Student: A lysine on one helix of parvalbumin alpha, our target, meets both chains of this antibody Fv.

The target sequence is: MSMTDLLNAEDIKKAVGAFSATDSFDHKKFFQMVGLKKKSADDVKKVFHMLDKDKSGFIEEDELGFILKGFSPDARDLSAKETKMLMAAGDKDGDGKIGVDEFSTLVAES

The starting binder is: VH: QVQLVQSGAEVKKPGASVKVSCKAFGYTFTKSLIHWVRQAPGQGLEWVGWINAKSGETNYAQKFQGRVTMTRDTSISTAYMELSRLRSDDTAVYYCARSRRVGIYIDIWGQGTMVTVSS VL: DIQMTQSPSSVSASVGDRVTIACRASESINILLNWYQQRPGKAPQLLIYAASRLRSGVPSRFSGSGSGTDFTLTINSLQPEDFATYYCQQGFDDPLTFGGGTKLEIK

Structure prediction before any mutation:
Amino acid sequence: MSMTDLLNAEDIKKAVGAFSATDSFDHKKFFQMVGLKKKSADDVKKVFHMLDKDKSGFIEEDELGFILKGFSPDARDLSAKETKMLMAAGDKDGDGKIGVDEFSTLVAES
Amino acid sequence: QVQLVQSGAEVKKPGASVKVSCKAFGYTFTKSLIHWVRQAPGQGLEWVGWINAKSGETNYAQKFQGRVTMTRDTSISTAYMELSRLRSDDTAVYYCARSRRVGIYIDIWGQGTMVTVSS
Amino acid sequence: DIQMTQSPSSVSASVGDRVTIACRASESINILLNWYQQRPGKAPQLLIYAASRLRSGVPSRFSGSGSGTDFTLTINSLQPEDFATYYCQQGFDDPLTFGGGTKLEIK
């Protein structure tokens, strides 16, 4: 299963392109533009598992800065500031990683 | 229990150097940044810098650039801060403190090491 | 560098009172604002991170709010053990910077 089985390839291209400038990333707008906010809870969980590359059950702090690359391999890394903001939004219990329920909440709050 | 234990108090003369150690217990040392924060007597908190415990990468406050060196030894889960060319206004309690590598907040502090610089 | 301004510098209050401490950043730090408590002779301890999230084990009488540049720490039923100095700190950009502190004295 690939990301384009769940999300429209053109939506991914537009969303990644919209945040190509450093320090421009906004996770709420990104999830809306990529079409993830309109997906079922099960589809959001499938996307989460594609982003969880080491299959730990979490998107860990080492992985979080690469979130755009999870949608498009050619995308940029997030800056340190962007990564801090995304971690703060998603890591509600302060354990330095984002689980599936936290990710689902991030998408839903978008 | 998660804790940071620092080396003991130091008394130094101006122009000398001091090296403070900070040993981590109860967590995976290499998943953290170790920050150094100082507090002069009766004063507030001043960030000195951090070291990435895994990579050894450092970031120092501009005020300390050229005088501070932070190192670590991952085999004993220990971070070090060395401050050179000491002067009297370096007299302070020096804290080591931990954050995750995406360092949103500092959650665990060492007990502090008093460094006194007097002629 | 991002300057953090705390007010008041000290406050005297009675057990049971509600106390509010303000912190202002010189530029937007979003929600990346932390609060620390420092009891006399002790290291600081994290109370609140990301503006409003209580660290595990912190009593619910502590709360934080704000975003952007203006933040508050509130203690809703001051207890004798709350005698301490409180610091805000921005985690948004290096160098990390602290407010000047607010000394809370219990009457």
């Amino acid at each position: 299963m690939s990301m384009t089985d769940l999300l429209n390839a053109e939506d991914i291209k537009k969303a990644v392109g919209a945040f190509s400038a450093t320090d421009s990333f906004d996770h709420k707008k990104f999830f809306q533009m990529v079409g993830l906010k309109k997906k079922s809870a099960d589809d959001v969980k499938k996307v989460f598992h594609m982003l969880d590359k080491d299959k730990s059950g979490f998107i860990e702090e080492d992985e979080l800065g690469f979130i755009l690359k999870g949608f498009s391999p050619d995308a940029r890394d997030l800056s340190a500031k962007e990564t801090k903001m995304l971690m703060a939004a998603g890591d509600k219990d302060g354990d330095g990683k984002i689980g599936v329920d936290e990710f689902s909440t991030l998408v839903a709050e978008s | 229990q998660v804790q940071l234990v620092q080396s003991g108090a130091e008394v130094k003369k101006p122009g000398a150097s001091v090296k403070v150690s900070c040993k981590a217990f109860g967590y995976t040392f290499t998943k953290s940044l170790i920050h150094w924060v100082r507090q002069a007597p009766g004063q507030g908190l001043e960030w000195v810098g951090w070291i990435n415990a895994k990579s050894g990468e450092t970031n120092y406050a501009q005020k300390f650039q050229g005088r501070v060196t932070m190192t670590r030894d991952t085999s004993i889960s220990t971070a070090y801060m060395e401050l050179s060319r000491l002067r009297s206004d370096d007299t302070a309690v020096y804290y080591c403190a931990r954050s995750r590598r995406v360092g949103i907040y500092i959650d665990i502090w060492g007990q502090g090491t008093m460094v006194t610089v007097s002629s | 560098d991002i300057q953090m301004t705390q007010s008041p510098s000290s406050v005297s209050a009675s057990v049971g009172d509600r106390v509010t401490i303000a912190c202002r950043a010189s530029e937007s730090i979003n929600i990346l604002l932390n609060w620390y408590q420092q009891r006399p002779g002790k290291a600081p301890q994290l109370l609140i991170y990301a503006a409003s999230r209580l660290r595990s084990g912190v009593p619910s009488r502590f709360s934080g709010s704000g975003s952007g540049t203006d933040f508050t720490l509130t203690i809703n039923s001051l207890q004798p053990e709350d005698f301490a100095t409180y610091y805000c700190q921005q985690g948004f950009d290096d160098p990390l910077t602290f407010g000047g502190g607010t000394k809370l004295e219990i009457k």

What surrounds that lysine?

Tutor: It is Lys84, numbering sequentially along each chain, as we also do for the antibody. Its helix carries Lys81, Thr83, Met85, Met87 and Ala88. Nearby lie the acidic Glu61 and Asp62, and a loop from Asp91 to Gly96. All structures and binding outcomes here come from a model's assessment of each interface, not from measurement.

Student: Does heavy-chain R101K help or hurt?

Tutor: It hurts predicted binding. Arg101, in CDR-H3, forms a salt bridge with target Asp62 and a backbone hydrogen bond to Glu61. Lysine keeps the charge, but the model cannot place this mutant reliably, so charge alone seems insufficient.

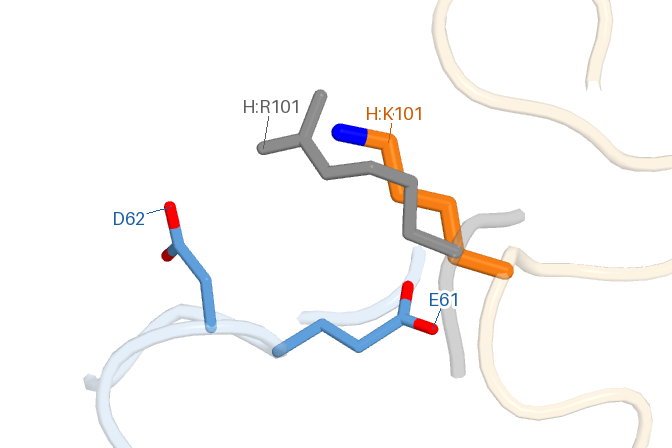
Heavy-chain R101K is shown with the old side chain gray, the new one orange, and target Glu61 and Asp62 blue. Only one of the repeated predictions is pictured each time, with dashes for its possible hydrogen bonds; the discussion ignores those that don't recur across predictions.

Student: Does heavy-chain Y105F do anything to binding at all?

Tutor: Yes, it is predicted to strengthen it. Tyr105 in CDR-H3 hydrogen-bonds to the backbone of target Gly94, whereas phenylalanine only grazes that residue. The contacts don't explain the gain, though the hydroxyl may cost more to strip of water than its bond repays. This mutant becomes the template, the design we carry forward.

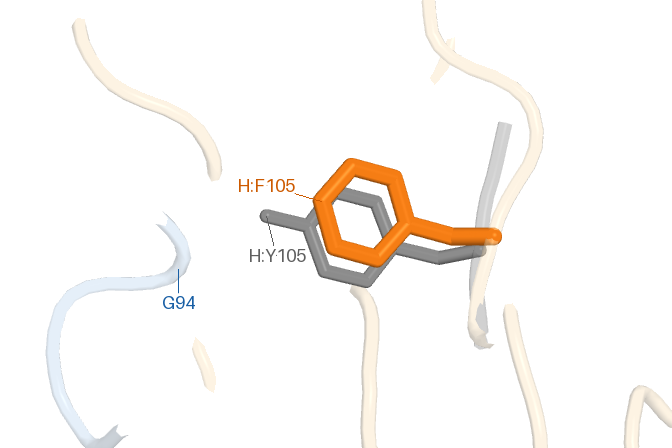
Heavy-chain Y105F is shown beside target Gly94.

Student: Does heavy-chain R101H render the binder less effective?

Tutor: Yes, less effective in the model. Histidine makes only faint contact with target Glu61, and both the backbone hydrogen bond and the Asp62 salt bridge disappear. A short, mostly neutral ring probably suits this acidic patch poorly, and the template keeps arginine.

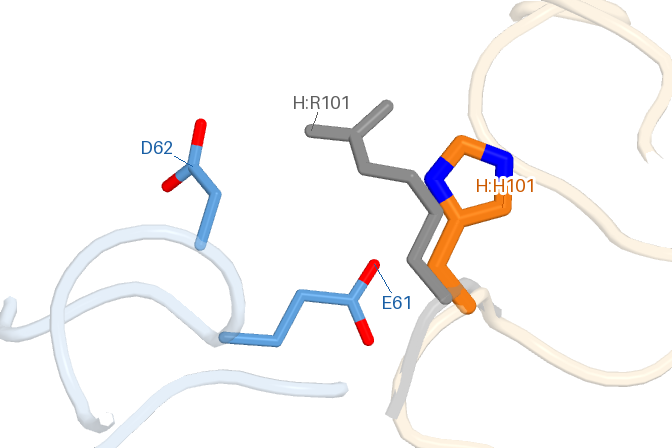
Heavy-chain R101H is shown with target Glu61 and Asp62.

Student: Does the heavy-chain V102L mutant lose affinity?

Tutor: No, it gains predicted affinity and becomes the template. Val102 in CDR-H3 rests against target Glu61, Thr83, Lys84 and Met87, with a backbone hydrogen bond to Glu61. Leucine gives up that bond and the Lys84 contact but may fit the remaining surface better. Elsewhere, light-chain Arg53 gains a hydrogen bond to the backbone of target Ala89, while heavy-chain Arg101 loses its salt bridge.

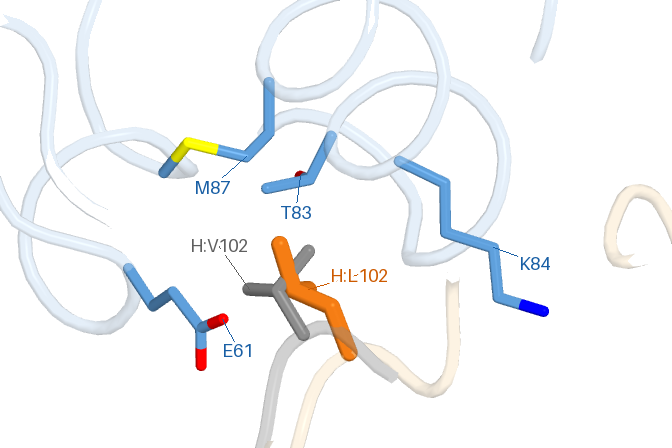
Heavy-chain V102L is shown among target Glu61, Thr83, Lys84 and Met87.

Student: Would heavy-chain I104V make the binder better?

Tutor: Probably not; the prediction looks worse. Ile104 in CDR-H3 nestles against target Lys84, Met87 and Ala88. Valine, one carbon smaller, loses Met87 and only brushes the other two. Heavy-chain Arg101 regains its salt bridge, but that apparently cannot replace the nonpolar packing.

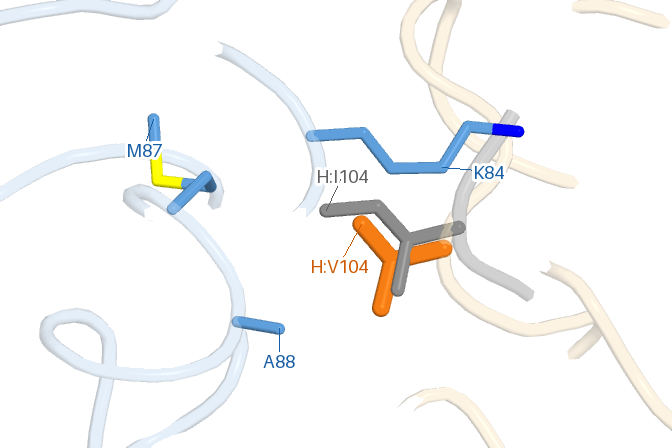
Heavy-chain I104V is shown against target Lys84, Met87 and Ala88.

Student: Does light-chain D93E help or hurt?

Tutor: Neither, by the prediction. At this CDR-L3 position, both acids lie against target Lys81 and form a salt bridge with it. The flexible lysine presumably accommodates either length. The template keeps aspartate.

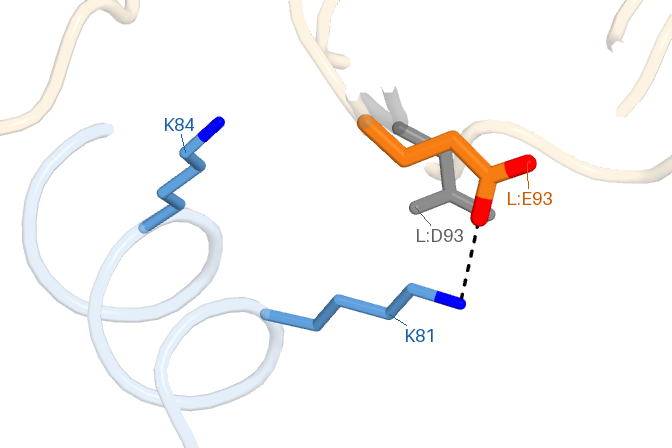
Light-chain D93E is shown with target Lys81 and Lys84.

Student: Does heavy-chain I104D affect binding at all?

Tutor: Yes, it is expected to weaken it. Aspartate holds no lasting contact where isoleucine meets target Lys84, Met87 and Ala88. Heavy-chain Arg100 also loses its packing on target Glu61 and its bonds to the Gly94 and Asp95 backbones. It gains a salt bridge with target Asp91, and heavy-chain Leu102 picks up Lys84, but position 104 again appears to need nonpolar bulk.

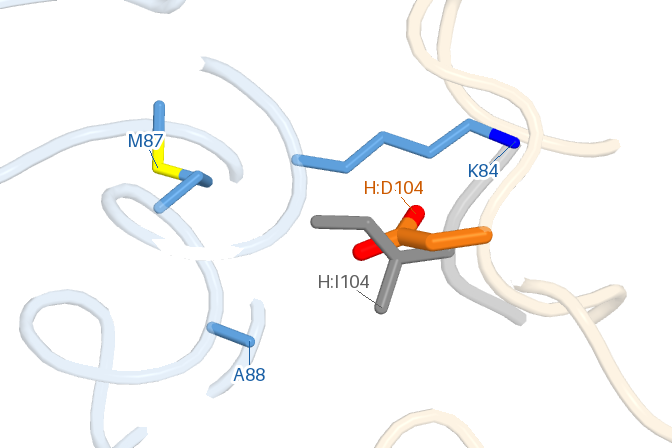
Heavy-chain I104D is shown near target Lys84, Met87 and Ala88.

Student: Does light-chain L32Y make the binder less effective?

Tutor: Yes, far less effective in the prediction. In the template, Leu32 of CDR-L1 leans on target Met85. The mutant has no dependable bound arrangement, so its contacts are unknown. One inference is that tyrosine is too large to fit so near the helix.

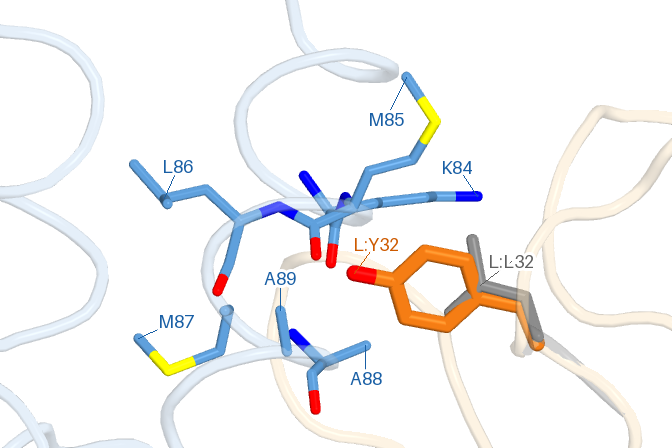
Light-chain L32Y is overlaid on the template's pose, beside target Lys84 through Ala89.

Student: Does the light-chain G91E mutant lose affinity?

Tutor: Yes, predicted affinity is lost. Gly91 in CDR-L3 hydrogen-bonds through its backbone to target Lys84, and glutamate does the same. Heavy-chain Arg101 even regains its salt bridge, and heavy-chain Phe105 meets target Asp91, so the contacts leave the loss unexplained. Perhaps a charged side chain is hard to house here.

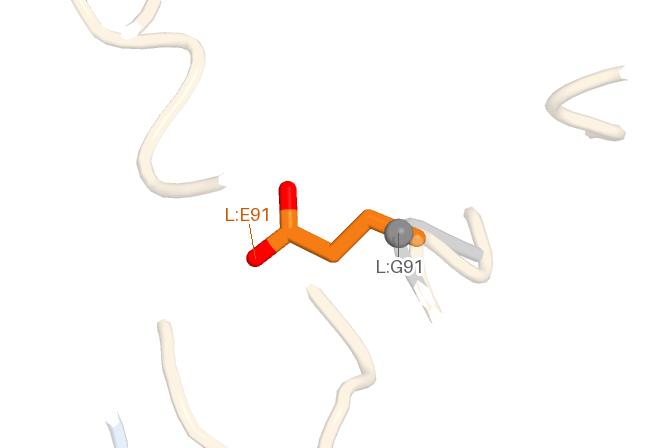
Light-chain G91E is shown with no target residue near enough to draw.

Student: Would heavy-chain L102Y improve the binder?

Tutor: Probably not; it looks worse in the model. Tyrosine keeps target Glu61 and Thr83 but trades Met87 for Ala80. Heavy-chain Ile104 also loses Met87, and light-chain Arg53 loses its bond to target Ala89. The large ring seems to disturb the packing around that methionine.

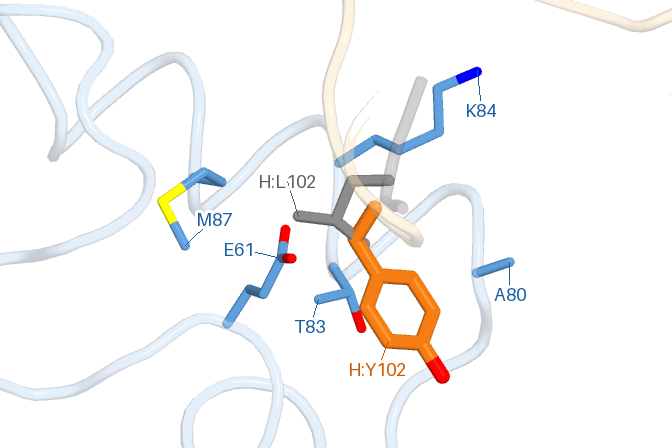
Heavy-chain L102Y is shown among target Glu61, Ala80, Thr83, Lys84 and Met87.

Student: Does heavy-chain L102D help or hurt?

Tutor: It hurts computed binding. Leucine's packing on target Glu61, Thr83 and Met87 gives way to a negative charge beside Glu61, which probably repels it. Heavy-chain Arg100 gains a salt bridge with target Asp91 but loses its hold on Glu61 and Asp95.

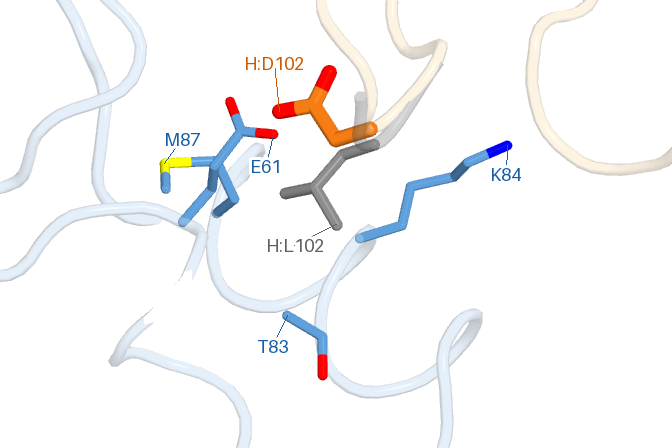
Heavy-chain L102D is shown with target Glu61, Thr83, Lys84 and Met87.

Student: Does light-chain N30S do anything to binding?

Tutor: Not really, the change is predicted to be neutral. Asparagine and serine both touch target Met85 from CDR-L1, suggesting that the amide is dispensable. The template retains asparagine.

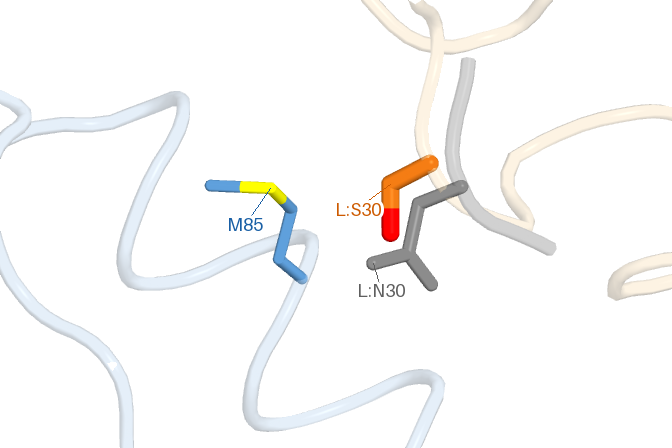
Light-chain N30S is shown beside target Met85.

Student: Does heavy-chain L102M render the binder less effective?

Tutor: Yes, it is modelled as less effective. Methionine keeps leucine's contacts with target Glu61, Thr83 and Met87 and adds Lys84, so lost contacts are not the explanation. Its more flexible chain may cost more to hold still, or fit less snugly.

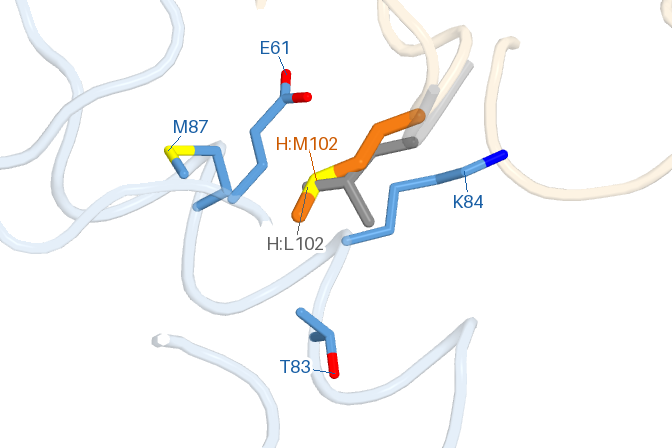
Heavy-chain L102M is shown against target Glu61, Thr83, Lys84 and Met87.

Student: Does the light-chain F92L mutant lose affinity?

Tutor: No, it is predicted to gain affinity, and it becomes the template. Like phenylalanine, leucine sits against target Lys81 and Met85. The backbone hydrogen bond to target Lys84 now comes from light-chain Leu92 instead of its neighbour Gly91. The smaller side chain may let CDR-L3 settle more comfortably along the helix.

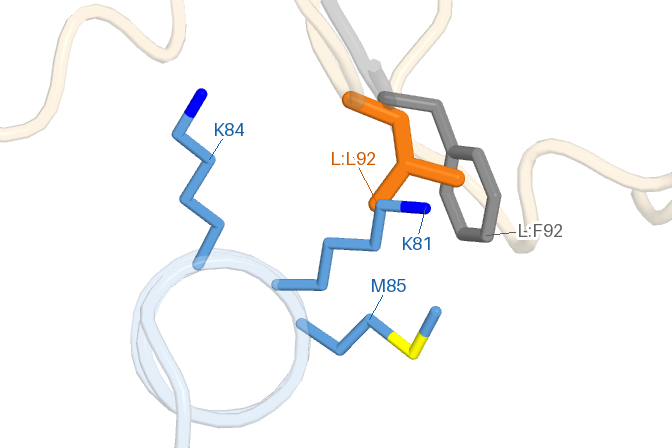
Light-chain F92L is shown with target Lys81, Lys84 and Met85.

Student: Would light-chain G91D make the binder better?

Tutor: Probably not; predicted binding looks worse. The template's Gly91 only skims target Lys84. Aspartate makes a backbone hydrogen bond to it, and heavy-chain Phe105 gains contact with target Ala88, neither of which accounts for a decline. As with glutamate, the cost may lie in added charge, added bulk or lost flexibility.

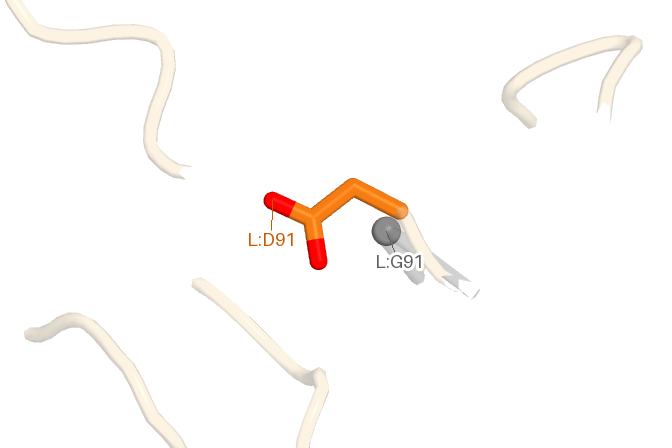
Light-chain G91D is shown without target residues, none being close enough to draw.

Student: Which design ranks highest overall?

Tutor: The one combining heavy-chain V102L/Y105F with light-chain F92L. Its predicted binding is far better than the starting binder's, and its interface is modelled with confidence.

Its sequence is: VH: QVQLVQSGAEVKKPGASVKVSCKAFGYTFTKSLIHWVRQAPGQGLEWVGWINAKSGETNYAQKFQGRVTMTRDTSISTAYMELSRLRSDDTAVYYCARSRRLGIFIDIWGQGTMVTVSS VL: DIQMTQSPSSVSASVGDRVTIACRASESINILLNWYQQRPGKAPQLLIYAASRLRSGVPSRFSGSGSGTDFTLTINSLQPEDFATYYCQQGLDDPLTFGGGTKLEIK

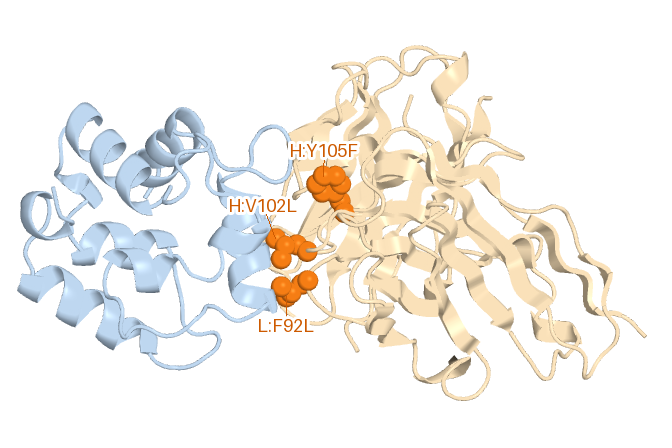
The whole final complex is shown with the target pale blue, the binder pale orange, and side chains that differ from the start as orange spheres.

Student: So what does this target want from a binder?

Tutor: The predictions favor well-sized aliphatic side chains along the target's Lys84 helix. Heavy-chain Leu102 and Ile104 cover Met87, while light-chain Leu32 and Leu92 cover Met85. Beside target Gly94, heavy-chain position 105 does better with phenylalanine than tyrosine.

Polar contacts surround that core. Heavy-chain Arg101 faces target Glu61, and heavy-chain Arg100 joins light-chain Tyr49 and Arg53 in bonding to the backbone of the target's loop, though no mutant tests those three. Either acid at light-chain 93 pairs with target Lys81, and light-chain 30 accepts asparagine or serine.

In the heavy chain, the predictions disfavor lysine or histidine at 101, aspartate, tyrosine or methionine at 102, and valine or aspartate at 104. In the light chain, they disfavor an acid in place of Gly91 and, most strongly, tyrosine at 32.